Tuning a nanobody against a bacterial DNA-binding domain

The starting design was a nanobody modelled against the side of a helix on its target, a methylated-DNA-[protein]-cysteine S-methyltransferase DNA binding domain-containing protein from the bacterial candidate phyla.

Target sequence: MPVDSFSERVIRVIGKIPKGKAATYGQIAAMVYSPRAARMVGQVLRHLPRRMTAPWHRVINSKGMISIENLNVPKPEQARRLQEEGIAVSFRDGNYWVDLKKYLWNPK

Starting nanobody: QVQLQESGGGLVQAGGSLRLSCAASGSITSKDIVGWYRQAPGKQREFVAISFPGGTSYAGSVKGRFTISRDNAKNTVYLQMNSLEPEDTAVYYCNVLKGFRSYWGQGTQVTVSA

In silico complex, binder last:
């Protein structure tokens, strides 16, 4: 089997996040390579093509905040997609927040 | 259950303007998230404009040309489209998200001729 790139592995792991759950950048990084690679995961997600179908909107930071600006999906649209999937999103202090205690994906 | 009906679409020359309306059968409150989306032939539906607590946001391709607004007393959402380009040709859909419940209209066709 050919060796998957880091980006390909990130996309594959993100594809496993169930509807109604969220994951953190560090969690995805640890599943792909190392928890120290969270910044690299963020870079992959920021540059995803507009037509990408992977549910990258389910990935947020470790504080439960929507933190990455995708050029064609602003933070309010990411918040709407999460909320449409049953994840409560609150708006405070100019940012969108998810309660990770309630919605964090727990694979295995 | 809320039903949404878009209107105001049609054929317009490039550079022209249209105003879309989305009438809701139920209440629209300040807590509701409202938005406009569009789908051109052969393409995926894409985000156009959203109104949320704290303000509005737009897709980069329409910023400065389109304005979302709402009149909650009339349970209606609007999209003012100025400086229309042929690339704006699409079926336009209204969305209202009440809590976790998403409601969509059937769409209105906008066609912008060169």
């Amino acid at each position: 089997m050919p060796v998957d790139s880091f980006s390909e592995r990130v996309i594959r792991v993100i594809g496993k996040i169930p509807k109604g759950k969220a994951a953190t950048y560090g969690q995805i990084a640890a599943m792909v390579y190392s928890p120290r690679a969270a910044r690299m995961v963020g870079q992959v997600l920021r540059h995803l093509p507009r037509r990408m179908t992977a549910p990258w909107h389910r990935v947020i930071n470790s504080k439960g905040m929507i933190s990455i600006e995708n050029l064609n999906v602003p933070k309010p649209e990411q918040a709407r997609r999460l909320q449409e999937e049953g994840i409560a999103v609150s708006f405070r202090d100019g940012n969108y927040w998810v309660d990770l205690k309630k919605y964090l994906w727990n694979p295995k | 259950q809320v039903q949404l009906q878009e209107s105001g679409g049609g054929l317009v020359q490039a550079g022209g303007s249209l105003r879309l309306s989305c009438a809701a059968s139920g209440s629209i409150t300040s807590k509701d998230i409202v938005g406009w989306y569009r789908q051109a032939p052969g393409k995926q539906r894409e985000f156009v404009a959203i109104s949320f607590p704290g303000g509005t946001s737009y897709a980069g391709s329409v910023k400065g040309r389109f304005t979302i607004s709402r009149d909650n007393a009339k349970n209606t959402v609007y999209l003012q489209m100025n400086s229309l380009e042929p690339e704006d040709t699409a079926v336009y859909y209204c969305n209202v998200l009440k809590g976790f419940r998403s409601y969509w209209g059937q769409g209105t066709q906008v066609t912008v001729s060169a």

Residues are numbered sequentially along each chain, with no antibody scheme. In the nanobody's framework, Tyr37 hydrogen bonded to target Glu77 and Arg80, and Phe47 lay against target Pro74 and Glu77. CDR1 met the target at Arg80, CDR2 covered Pro74, Pro76, Arg80 and Tyr96, and CDR3 followed the helix past Gln83 and Glu84 into the next loop. All structures and binding effects here are computational estimates that only experiments could confirm.

Each candidate was built from and compared with the reference, the best design up to that point. Substitutions always refer to the nanobody.

The first candidate changed Phe52 to Ile and Gly54 to Trp in CDR2. Phe52 had rested on target Pro76 and Tyr96, while Gly54 just grazed Phe91. The pair ranked worse and was dropped. It yielded no reliable pose, so contacts could not explain the result.

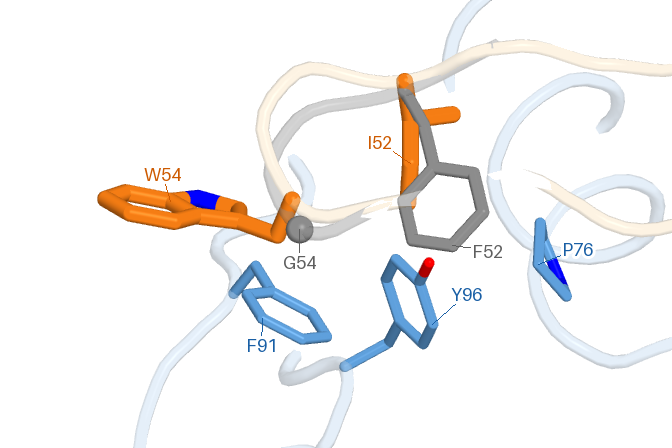
Phe52 to Ile and Gly54 to Trp near target Pro76, Phe91 and Tyr96, with old side chains gray, new ones orange and target residues blue. Each close-up shows one of several predicted models, with close polar atoms joined by dashes; only those that persist from model to model count as bonds in the text.

In CDR3, Gly99 to Val was combined with Phe100 to Gly. The glycine's backbone had hydrogen bonded to target Gln83, and the ring had covered Gln83, Gly86 and Ala88. This was computed to be strongly unfavorable, with no dependable pose. Moving a glycine and adding a branched side chain may have changed the loop's preferred shape.

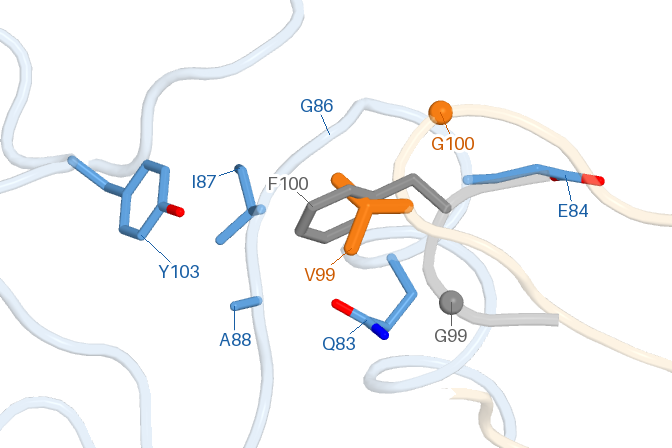
Gly99 to Val and Phe100 to Gly beside target Gln83, Gly86 and Ala88.

Phe100 to Thr, on its own, replaced that same ring on target Gln83, Gly86 and Ala88 with a small polar group. It was predicted to be beneficial and became the reference. Thr100 only brushed Gln83, Glu84 and Gly86, and nanobody Tyr37 stopped packing on Arg80. The contacts did not account for the gain, but the ring was evidently dispensable.

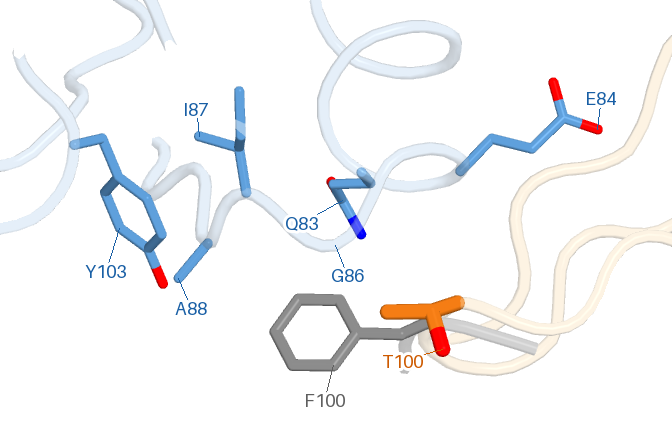
Phe100 to Thr beside target Gln83, Glu84, Gly86 and Ala88.

Next came Phe52 to His with Asn95 to Arg. Phe52 sat on target Pro76 and Tyr96, and Asn95, in CDR3, had only a faint contact with Arg80. The candidate ranked far worse, and its placement was uncertain. A positive charge next to Arg80 could have been responsible, as could a more polar ring on a hydrophobic patch.

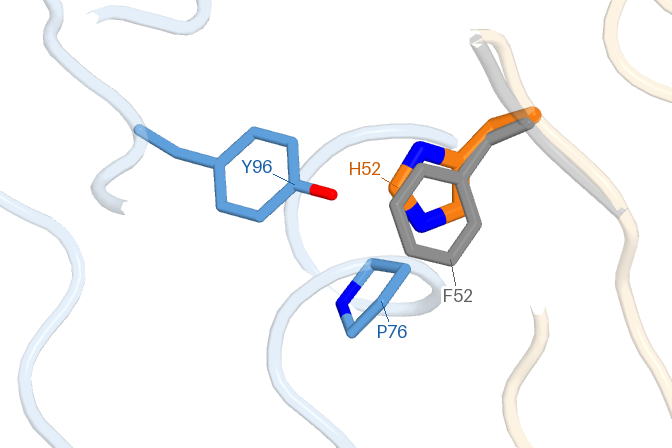
Phe52 to His, superimposed on the reference pose, near target Pro76 and Tyr96.

Another candidate paired Phe52 to Asp with Leu97 to Arg, altering the contact with target Pro76 and Tyr96 and a CDR3 leucine lying on Arg80 and Glu84. The combination was predicted to be very harmful. No convincing pose emerged, perhaps because both substitutions put charges, which are costly to bury, where hydrophobic side chains had been.

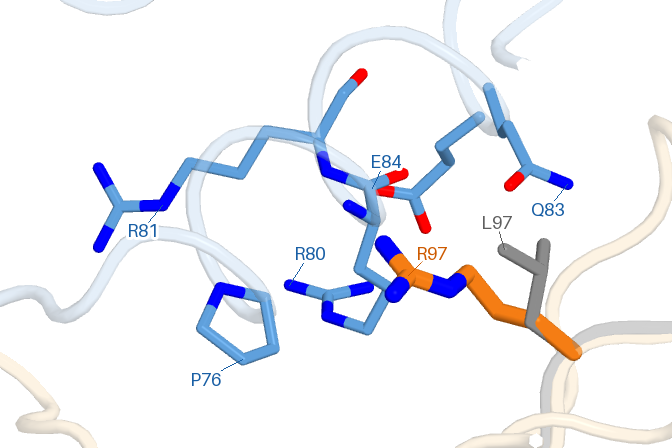
Leu97 to Arg, superimposed on the reference pose, near target Arg80, Gln83 and Glu84.

Ile33 to Trp, in CDR1, was then tried with Thr100 to His. Ile33 had touched target Arg80, and Thr100 had skimmed the end of the helix. Together they were computed to be favorable, and both were carried forward. Trp33 spread over Pro76, Ala79, Arg80 and Gln83, while His100 packed on Gln83 and Gly86 and hydrogen bonded to the Gln83 backbone. Nanobody Tyr37 regained its packing on Arg80, and Leu97 reached Gln83. A broad indole suits the flat face of an arginine, and histidine can donate to exposed carbonyls at a helix end, so either may have contributed.

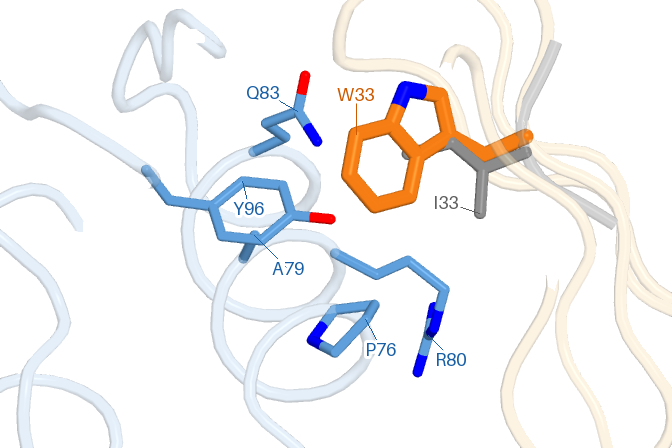
Ile33 to Trp beside target Pro76, Ala79, Arg80 and Gln83.

Phe52 to Ile and Gly54 to Trp returned on this new background, where Phe52 touched only target Pro76 and Gly54 had no lasting contact. The pair ranked better and joined the reference. Ile52 lay against Pro76 and Tyr96, and Trp54 against Phe91 and Tyr96, although Trp33 let go of Pro76. Covering these aromatic strand residues plausibly helped. Since the same pair had fared worse earlier, its value seemed to depend on the residues at nanobody positions 33 and 100.

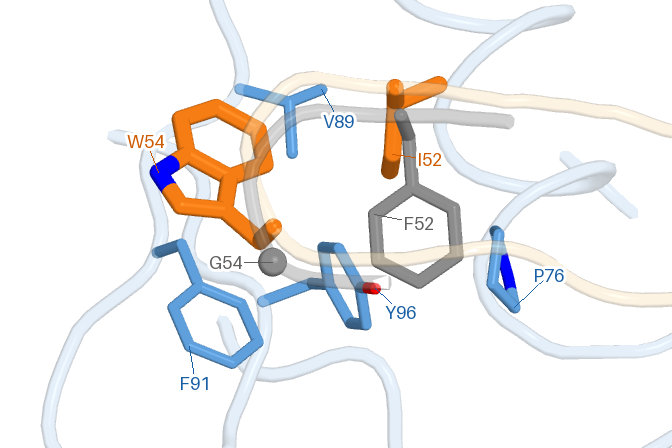
Phe52 to Ile and Gly54 to Trp beside target Pro76, Phe91 and Tyr96.

The next substitutions were Trp33 to Phe and Ser102 to Asn. Trp33 had covered target Ala79, Arg80 and Gln83, and Ser102 had both packed against and hydrogen bonded to Glu84. The predicted effect was strongly deleterious. Phe33 missed Ala79, Asn102 kept the hydrogen bond but not the packing, and nanobody His100 no longer packed on Gln83. The fit along the helix appeared to have loosened.

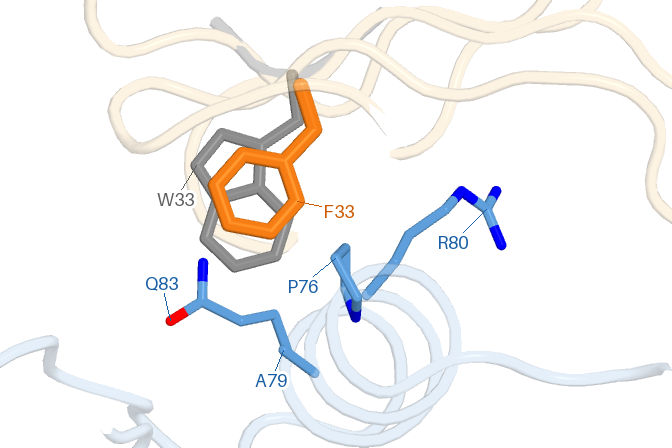
Trp33 to Phe beside target Ala79, Arg80 and Gln83.

Ser57 to Met was accompanied by His100 to Ser. Ser57, in CDR2, had touched target Pro74 and Pro76, while His100 held Gln83 and Gly86. This candidate ranked much worse. Met57 met the same prolines, but Ser100 lost the backbone hydrogen bond and hardly reached the target. That loss was a plausible cause, though the methionine could not be excluded.

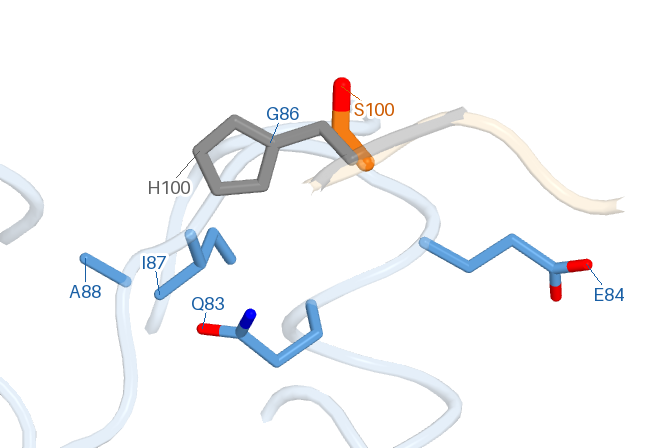
His100 to Ser beside target Gln83, Glu84 and Gly86.

Trp33 to Tyr and Asn95 to Phe placed new rings around target Arg80, which the tryptophan had covered and the asparagine had barely reached. They were computed to be highly unfavorable, and the pose was unresolved. Tyrosine may have covered too little of the helix, or phenylalanine may have crowded the arginine.

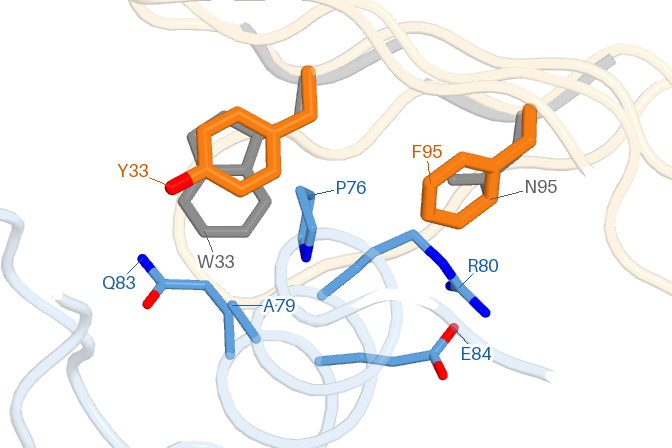
Trp33 to Tyr and Asn95 to Phe, superimposed on the reference pose, around target Arg80.

Leu97 to Phe and His100 to Phe followed. Leu97 had been nestled against target Arg80, Gln83 and Glu84, and His100 against Gln83 and Gly86. The prediction was that this would be very harmful. There was no trustworthy pose to inspect, but a rigid ring might not fit where the leucine did.

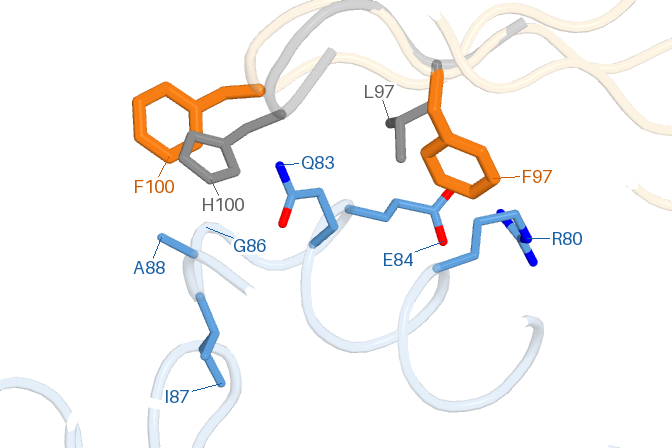
Leu97 to Phe and His100 to Phe, superimposed on the reference pose, near target Arg80, Gln83, Glu84 and Gly86.

Leu97 to Phe was also combined with Trp33 to Ile, changing two residues that shared target Arg80 and Gln83. The result ranked far below the reference and could not be placed with confidence. Giving up the indole's broad coverage may have compounded a poor fit at nanobody position 97.

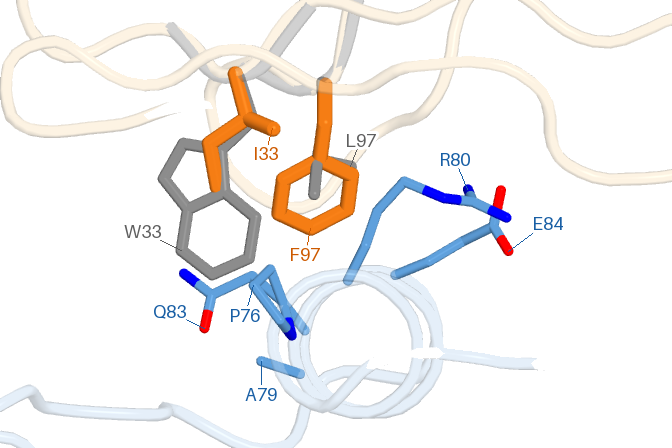
Trp33 to Ile and Leu97 to Phe, superimposed on the reference pose, near target Ala79, Arg80, Gln83 and Glu84.

Trp33 to Leu came with Ile50 to Lys. The tryptophan had lain across target Ala79, Arg80 and Gln83, and Ile50, in CDR2, against Pro76 and Arg80. These were predicted to be severely deleterious, leaving no clear pose. Lysine would bring like charge toward Arg80 just as leucine offered it less cover.

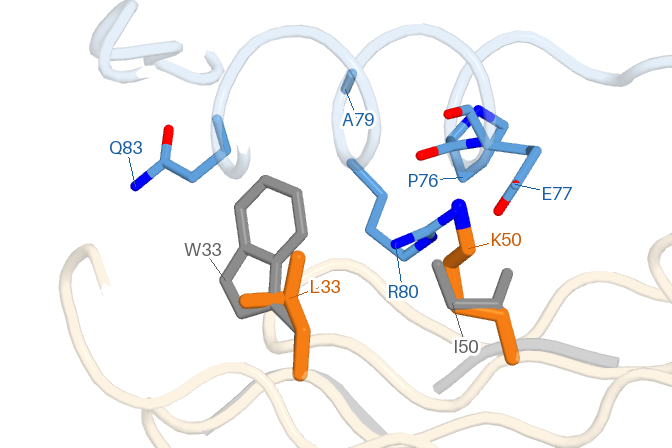
Trp33 to Leu and Ile50 to Lys, superimposed on the reference pose, near target Pro76, Ala79, Arg80 and Gln83.

Back in CDR3, Gly99 to Ser was paired with His100 to Phe. Gly99 by now only grazed target Gln83, whose backbone accepted a hydrogen bond from His100. The change was predicted to be neutral, and the reference stayed. Ser99 bonded to Gln83 through its own backbone, and Phe100 packed on Gln83, Gly86 and Ala88. These contacts may have offset the lost histidine bond.

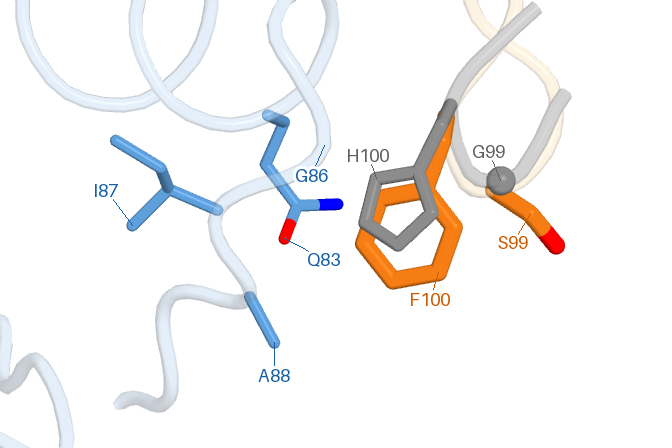
Gly99 to Ser and His100 to Phe beside target Gln83, Gly86 and Ala88.

Ser102 to Phe, made alone, replaced the serine hydrogen bonded to target Glu84. It was computed to be strongly unfavorable, and no credible pose was found. A bulky ring with no hydrogen bond donor was probably a poor partner for the carboxylate.

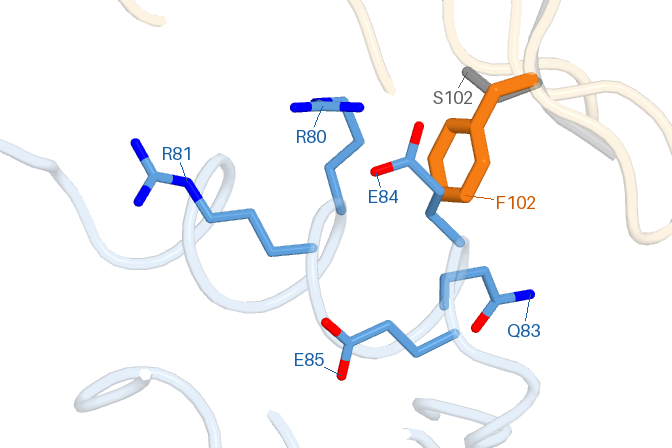
Ser102 to Phe, superimposed on the reference pose, near target Arg80, Gln83 and Glu84.

Ser57 to Thr and Leu97 to Asp altered the serine on target Pro74 and Pro76 and the leucine on Arg80, Gln83 and Glu84. The candidate ranked far worse, without a settled pose. Aspartate might have paired with Arg80, but it would also have faced Glu84 and removed hydrophobic packing. The threonine's share was unknown.

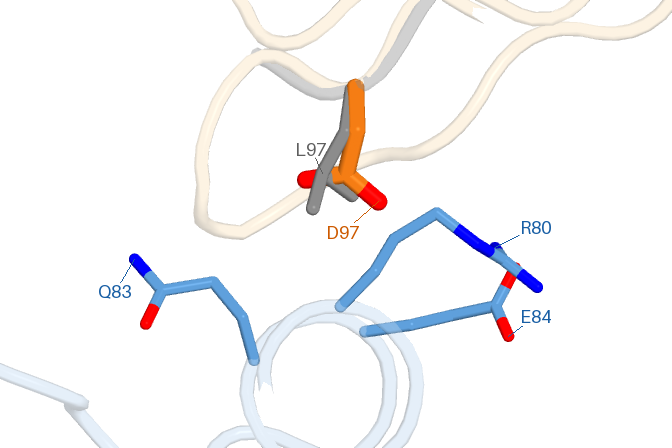
Leu97 to Asp, superimposed on the reference pose, near target Arg80, Gln83 and Glu84.

Leu97 to Phe was then made by itself, again at the contact with target Arg80, Gln83 and Glu84. It was predicted to be very harmful. Phe97 kept Arg80 and Gln83 but lost Glu84. Nanobody Trp33 came off Gln83, Trp54 came off Tyr96, and His100 lost its hydrogen bond. New framework contacts appeared with target Thr53 and Leu71, and nanobody Arg38 approached the like-charged target Arg50. The ring seemed to have shifted the whole nanobody, which could also explain the earlier candidates containing it.

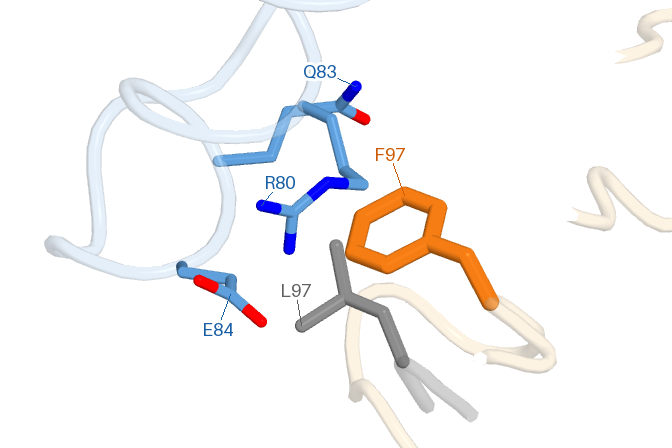
Leu97 to Phe beside target Arg80, Gln83 and Glu84.

The best design overall carried Ile33 to Trp, Phe52 to Ile, Gly54 to Trp and Phe100 to His. It ranked far better than the start, and its interface, which included a salt bridge from nanobody Glu46 to target Arg50, was predicted with moderate confidence.

Final nanobody: QVQLQESGGGLVQAGGSLRLSCAASGSITSKDWVGWYRQAPGKQREFVAISIPWGTSYAGSVKGRFTISRDNAKNTVYLQMNSLEPEDTAVYYCNVLKGHRSYWGQGTQVTVSA

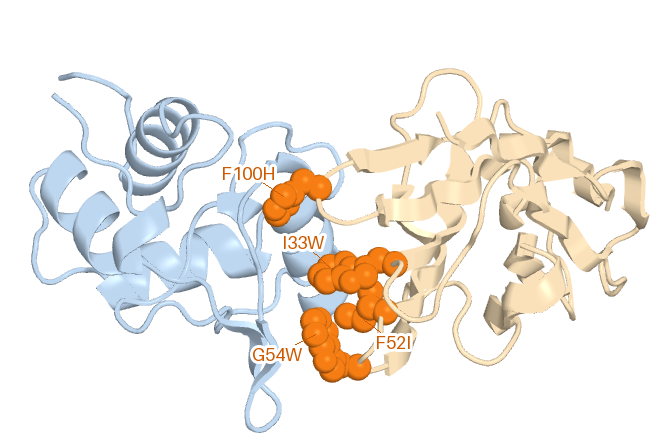
The final complex, with the target pale blue, the nanobody pale orange and the side chains that differ from the start as orange spheres.

The predictions favored a binder that surrounds target Arg80 with uncharged side chains: a broad Trp33, aliphatic Ile50 and Leu97, and a hydrogen-bonding Tyr37 that also reaches Glu77. Target Glu84 was best served by a small donor, Ser102. The helix end at Gln83 suited His100, though phenylalanine did about as well alongside Ser99. Hydrophobic Ile52 and Trp54 were favored over target Pro76, Phe91 and Tyr96, but only with Trp33 and His100 in place. The clearest things to avoid were phenylalanine at nanobody positions 97 and 102. Smaller residues at 33 and new charges at 50, 52, 95 or 97 also ranked poorly, although those were only tested in pairs.